Biochemist: The target is a thioredoxin-like fold domain-containing protein from the Parcubacteria group.

Target sequence: MITIQFVTVPGCHECAKAKKIFEELKPQYPEMQITEIDVTSPEGMTLVQKYGIFSSPGIIVNGELFSTGALKKDEFIKKLDELRK

Starting nanobody, numbered sequentially along the chain: QVQLQESGGGLVQPGGSLRLSCAASGFTFSNYVVSWVRQAPGEGREWVSYIDWSRGITYYADSVKGRFTIARDNVKNTLYLLMDSLKSDDTAVYYCARFSWYPAYGGAHRITLVWGQGTQVTVSS

Structural biologist: Every structure and binding outcome we discuss is a computational prediction, not a measurement.

Biochemist: What does R110L do?

Structural biologist: Arg110, in the nanobody's CDR3 loop, only grazes target Phe54. With leucine, predicted binding is weaker, so the starting design remains our reference, the best so far. Leucine also just brushes Phe54, while binder Phe99 gains contact with target Val39. The contacts don't explain the loss.

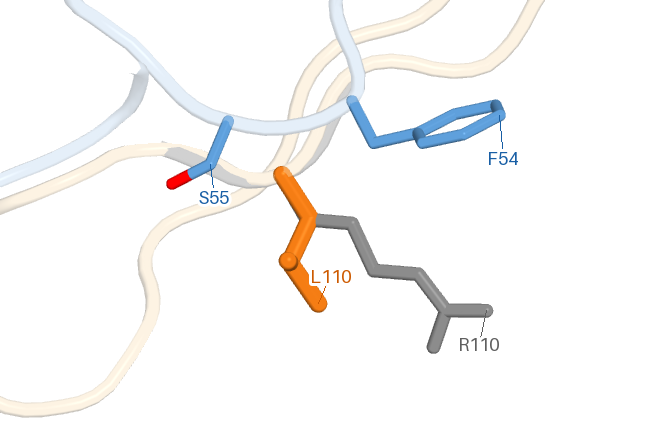
R110L is shown near target Phe54 and Ser55, with the old side chain gray, the new one orange and target residues blue. In every panel, a dashed line is a polar contact in that particular model; the text counts only contacts that most of the models share.

Biochemist: And Y50V+G107L?

Structural biologist: Tyr50 in CDR2 hydrogen-bonds to the backbone of target Thr40 and rests against Pro42 and Met45. Gly107 in CDR3 makes backbone hydrogen bonds with target His13 and Glu14. The calculation strongly disfavors the pair and finds no reliable binding arrangement. Valine lacks tyrosine's hydroxyl and reach, and leucine may crowd a close backbone approach, so either edit could be responsible.

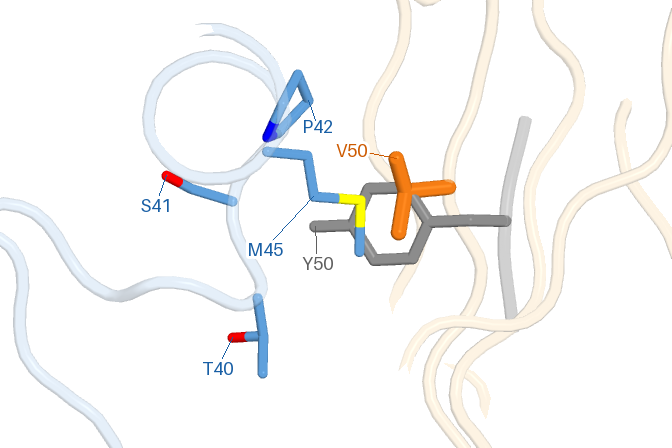
Y50V is shown with target Thr40, Pro42 and Met45.

Biochemist: How does A108T fare?

Structural biologist: Ala108 in CDR3 lies against target Glu14. Predicted binding is essentially unchanged, and the edit isn't kept. Threonine touches both Glu14 and target Gly69. Binder Phe99 gains target Val39, while binder Val33 loses target Met45. There seems to be room for threonine, but no net benefit.

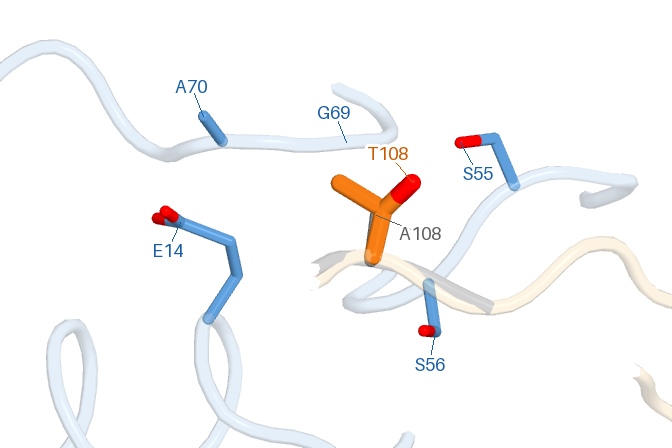
A108T is shown with target Glu14, Ser56 and Gly69.

Biochemist: What about R55L+I111T?

Structural biologist: Arg55 in CDR2 forms a salt bridge with target Asp38 and a hydrogen bond with Thr40. Ile111 in CDR3 nestles among target Val9, Val48, Phe54 and Ser56, pairing backbones with Phe54. Predicted binding is much weaker, and the nanobody can't be placed with confidence. Losing the charge pair or putting a hydroxyl into a largely nonpolar site could each hurt.

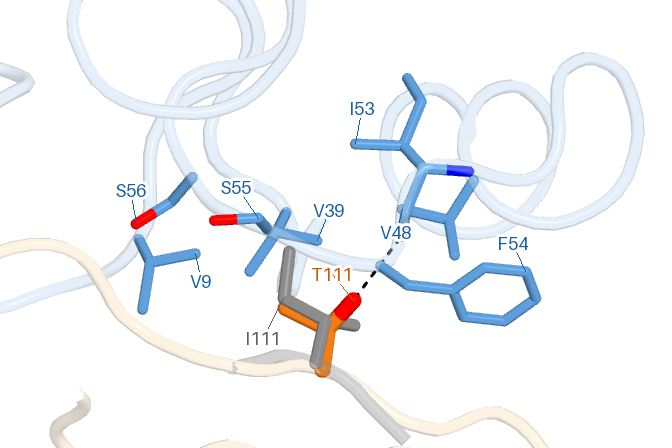
I111T is shown among target Val9, Val48, Phe54 and Ser56.

Biochemist: What happens with V33I+W101L?

Structural biologist: Val33 in CDR1 touches target Thr40 and Met45, and Trp101 in CDR3 touches target Val9 and Thr40. Predicted binding is stronger, and this mutant becomes the reference. Ile33 keeps valine's partners, while Leu101 keeps Val9 and trades Thr40 for Val39. Binder Phe99 also reaches target Val39, binder Ile111 exchanges target Val9 for Ser55, and framework Trp115 loses target Gln49. Aliphatic side chains may fit this nonpolar patch more snugly, though neither edit can be credited alone.

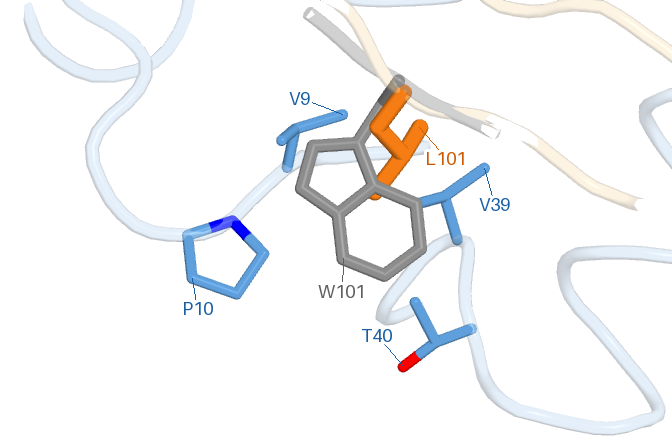
W101L is shown with target Val9, Val39 and Thr40.

Biochemist: On that background, what does F99Y do?

Structural biologist: Phe99 in CDR3 sits against target Val39, Met45 and Val48. Tyrosine is heavily disfavored by the calculation, and no dependable complex emerges. The only addition is a hydroxyl, which probably finds neither room nor a hydrogen-bond partner among those hydrophobic residues.

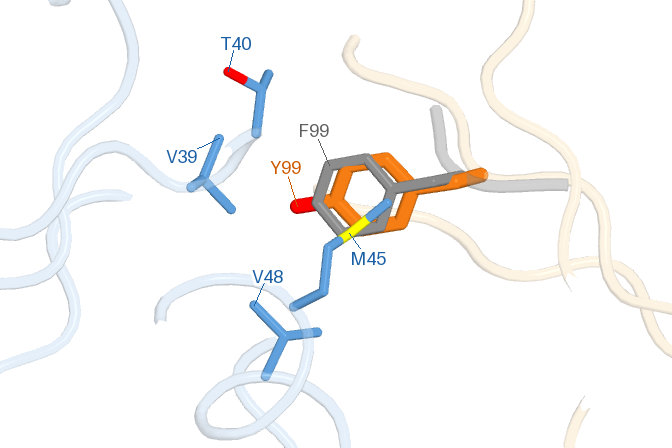
F99Y is shown with target Val39, Met45 and Val48.

Biochemist: And D52Y+G106R?

Structural biologist: Asp52 in CDR2 skims target Thr40, and Gly106 in CDR3 skims target His13 and Glu14. This mutant's predicted binding is weaker. Both new residues remain peripheral. Binder Trp115 regains target Gln49, but binder Gly107 loses its backbone bond to Glu14. Replacing the neighboring glycine might distort the loop, although the tyrosine could also contribute.

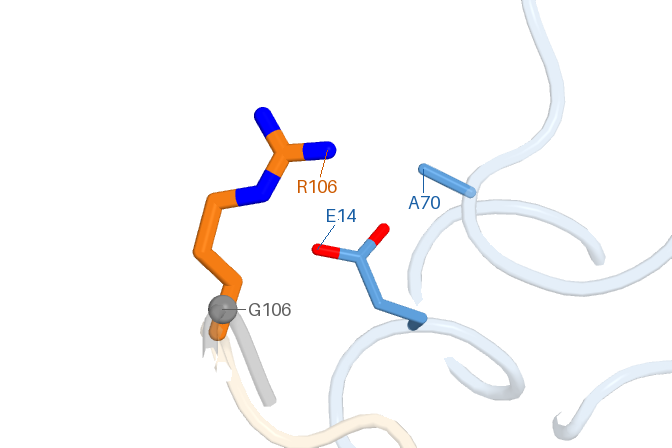
G106R is shown near target Glu14 and Ala70.

Biochemist: How about A108G+L113V?

Structural biologist: Both sit in CDR3, Ala108 against target Glu14 and Leu113 against target Gln49. The calculation disfavors the pair. Gly108 only brushes target Cys12, Glu14 and Ser56, Val113 scarcely reaches target Val48, and binder Ile111 loses target Ser55. Shortening the side chains appears to give up useful packing.

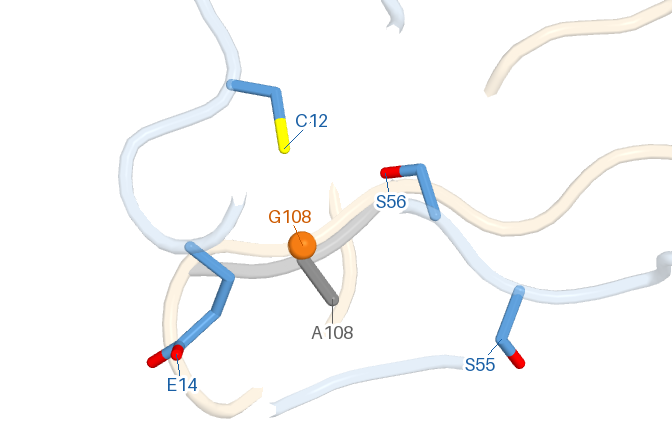
A108G is shown with target Cys12, Glu14 and Ser56.

Biochemist: What comes of Y59V?

Structural biologist: Tyr59 in CDR2 leans on target Pro42. Predicted binding is far weaker with valine. It still touches the proline, as framework Trp47 now does, and binder Trp115 regains target Gln49. However, binder Phe99 loses target Val48, and binder Ile111 loses target Ser55. Aromatic rings stack well on proline, and a small substitute may let the nanobody shift.

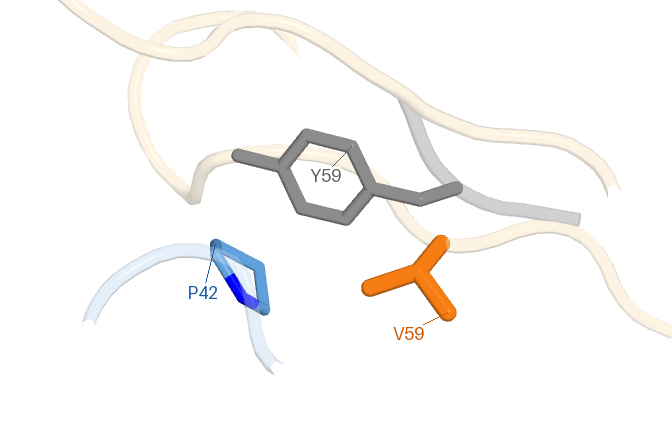
Y59V is shown beside target Pro42.

Biochemist: What about I111L?

Structural biologist: In the reference, Ile111 contacts target Val48, Phe54, Ser55 and Ser56. Leucine is disfavored by the calculation. It retains the backbone bond to Phe54 but swaps Val48 and Ser56 for target Val39 and Ile53, while binder Trp115 recovers target Gln49. Since the two side chains are isomers, shape is the likely issue.

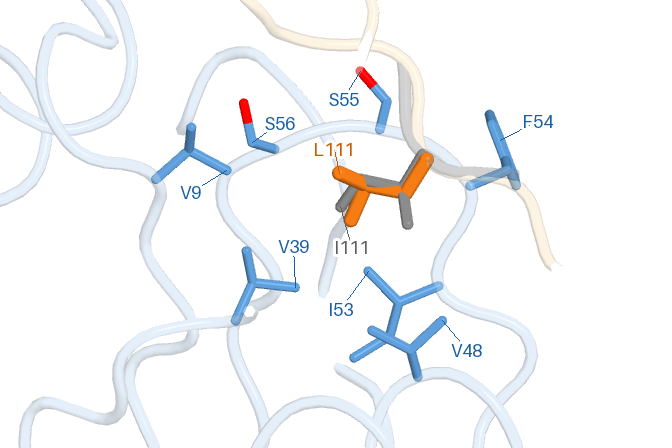
I111L is shown among target Val39, Val48, Ile53 and Phe54.

Biochemist: And F99S?

Structural biologist: This replaces the binder ring lying on target Val39, Met45 and Val48. Predicted binding is much weaker, with no trustworthy model of the complex. Small, polar serine presumably leaves that hydrophobic patch unfilled.

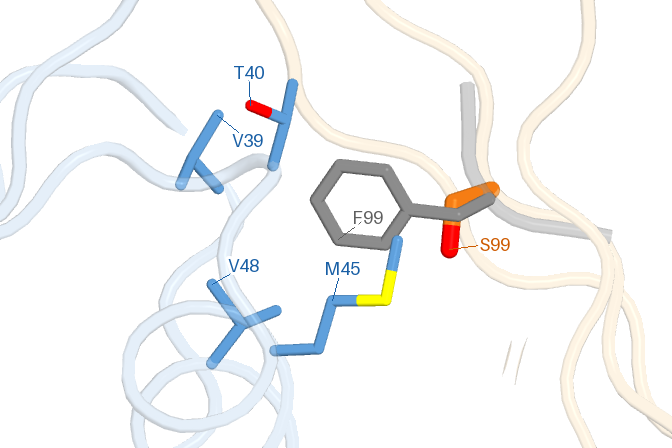
F99S is shown with target Val39, Met45 and Val48.

Biochemist: What does H109L do?

Structural biologist: His109 in CDR3 rests on target Val9 and Cys12, while its backbone hydrogen-bonds with target Ser56. Leucine makes predicted binding weaker. All those contacts persist, and binder Trp115 regains target Gln49, so they offer no clear explanation. A flat ring may suit this surface better than a branched chain.

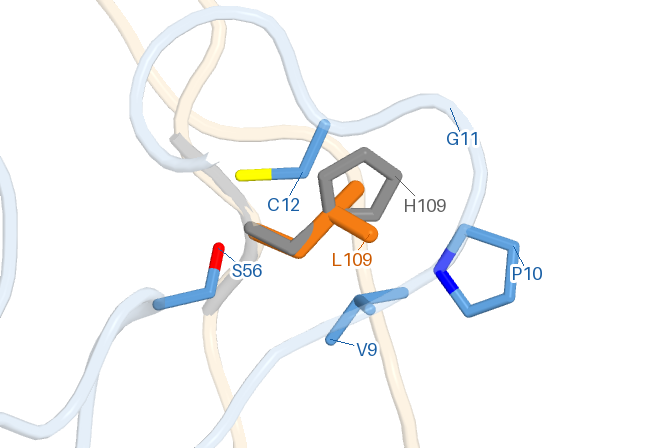
H109L is shown with target Val9, Cys12 and Ser56.

Biochemist: How does Y59F compare with the reference?

Structural biologist: It removes the hydroxyl from the binder tyrosine on target Pro42. The calculation disfavors it. The ring still meets the proline, and binder Trp115 picks up target Gln49. The loss is smaller than with valine, suggesting that ring and hydroxyl both matter, though no modelled hydrogen bond accounts for the hydroxyl's role.

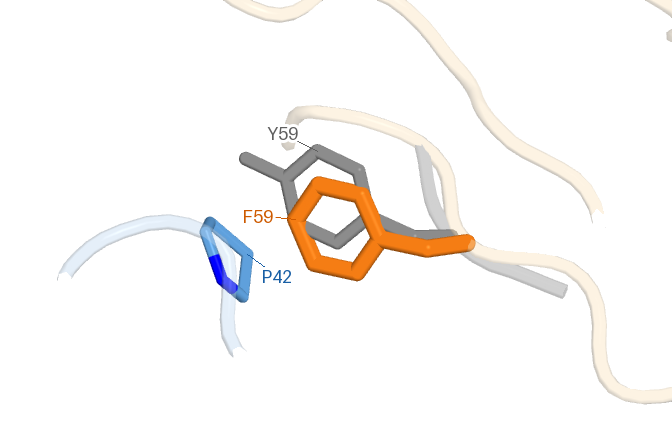
Y59F is shown beside target Pro42.

Biochemist: What about F99W+H109T?

Structural biologist: Binder Phe99 covers target Val39, Met45 and Val48, and binder His109 covers target Val9 and Cys12. The mutant is strongly disfavored by the calculation, and its placement is too uncertain to read contacts from. Tryptophan may be too bulky, or threonine too short, but the effects can't be separated.

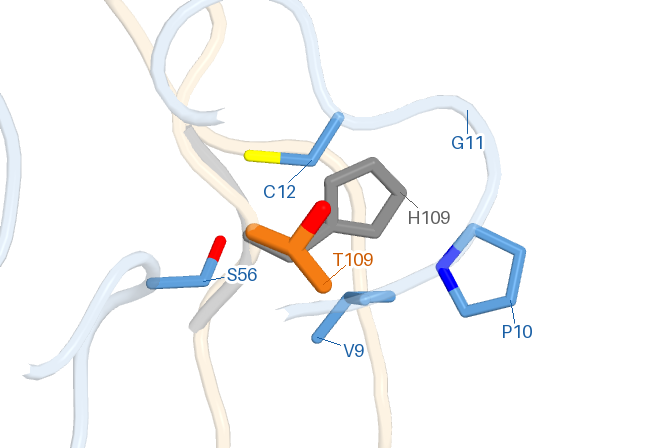
H109T is shown with target Val9, Cys12 and Ser56.

Biochemist: And I111H+L113Q?

Structural biologist: Binder Ile111 lies between target Val48 and the Phe54 to Ser56 loop, with binder Leu113 on target Gln49. Predicted binding is far weaker, and no convincing bound structure appears. Both edits replace hydrocarbon with polar groups, which are probably costly to bury here.

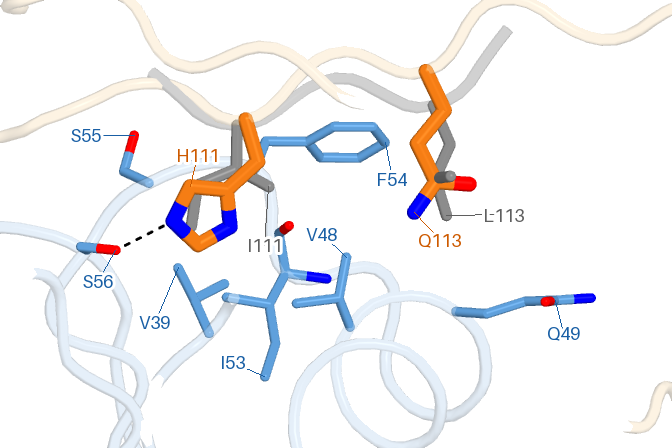
I111H+L113Q is shown with target Val48, Gln49 and Phe54.

Biochemist: What happens with I111Y?

Structural biologist: That is the same isoleucine, on target Val48, Phe54, Ser55 and Ser56. Predicted binding is weaker. Tyrosine keeps those partners and adds target Val39 and Ile53, and binder Trp115 regains target Gln49. Yet binder Leu101 loses Val39, and binder Gly107 loses its bond to target Glu14. The larger ring seems to gain contacts at the expense of the rest of the loop.

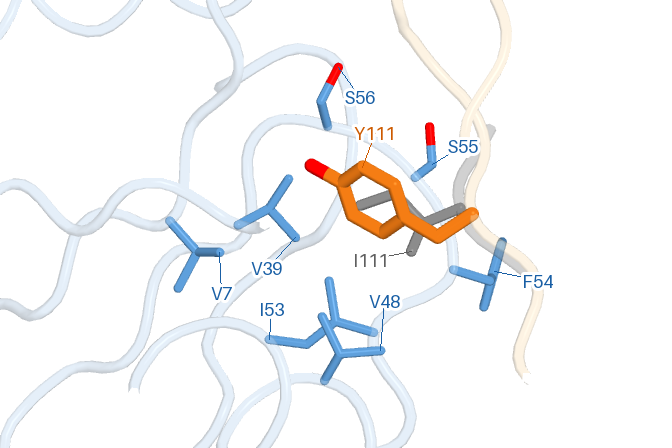
I111Y is shown among target Val39, Val48, Ile53 and Phe54.

Biochemist: How about L101I+H109Y?

Structural biologist: Binder Leu101 touches target Val9 and Val39, and binder His109 touches target Val9 and Cys12. The calculation has no real preference, so the reference stands. Both new residues preserve the old contacts, including the backbone bonds to target Ser56, and binder Trp115 regains target Gln49. The edits could each be neutral, or they could cancel.

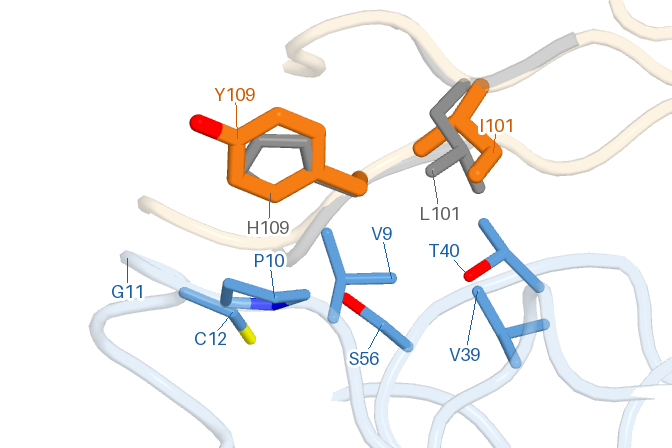
L101I+H109Y is shown with target Val9, Cys12, Val39 and Ser56.

Biochemist: What does G107D do?

Structural biologist: Binder Gly107 hydrogen-bonds to the backbone of target His13 and Glu14. With aspartate, predicted binding is much weaker. The bonds survive and the new side chain touches both residues, but its carboxylate sits close to that of Glu14. Charge repulsion is the likely cause, perhaps along with lost glycine flexibility.

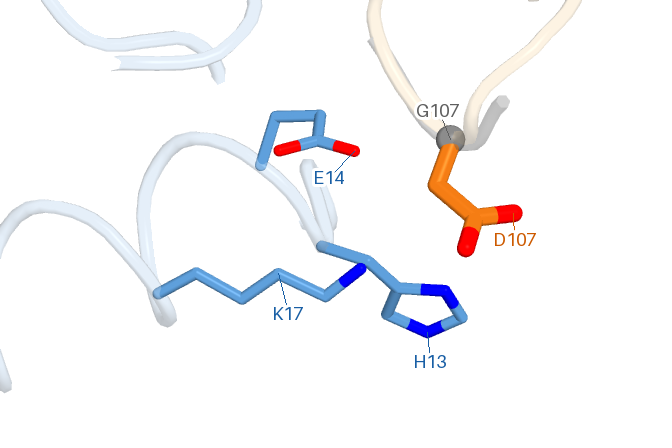
G107D is shown with target His13, Glu14 and Lys17.

Biochemist: And H109Y by itself?

Structural biologist: Binder His109 lies on target Val9 and Cys12, its backbone bonded to Ser56. Tyrosine is favored by the calculation, and this mutant becomes the reference. The contacts are preserved, and the broader ring may cover them more fully. Binder Trp115 regains target Gln49, but that also happens in disfavored mutants. The result suggests that L101I offsets tyrosine's benefit in the double mutant.

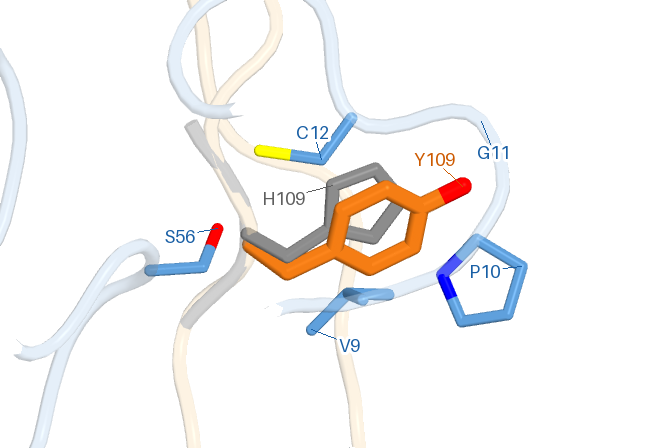
H109Y is shown with target Val9, Cys12 and Ser56.

Biochemist: Which design comes out best overall?

Structural biologist: The one carrying V33I+W101L+H109Y. Its predicted binding is much stronger than the starting nanobody's, though the interface is modelled with only moderate confidence.

Its sequence is: QVQLQESGGGLVQPGGSLRLSCAASGFTFSNYIVSWVRQAPGEGREWVSYIDWSRGITYYADSVKGRFTIARDNVKNTLYLLMDSLKSDDTAVYYCARFSLYPAYGGAYRITLVWGQGTQVTVSS

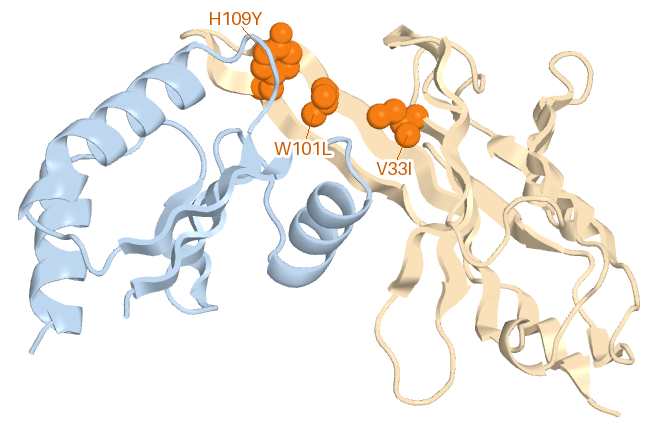
The final complex is shown with the target pale blue, the binder pale orange and the side chains changed by V33I+W101L+H109Y as orange spheres.

Biochemist: So what does this target want from a binder?

Structural biologist: The predictions favor closely fitted hydrophobic side chains on a CDR3 held by backbone hydrogen bonds, from binder positions 107, 109 and 111 to target His13, Ser56 and Phe54 respectively. They prefer phenylalanine at 99 against target Val39, Met45 and Val48, isoleucine at 111 beside target Val48 and Phe54, and tyrosine at 109 over target Val9 and Cys12. Binder Ile33 and Leu101 are favored as a pair, and tyrosine at 59 is preferred on target Pro42.

Binder Tyr50 and Arg55, which hydrogen-bond to target Thr40, and Leu113 on target Gln49 look worth keeping, though that evidence comes only from paired edits. The calculations argue against polar groups at 99, reshaping or enlarging 111, removing the ring at 59, and placing a negative charge at 107 beside target Glu14.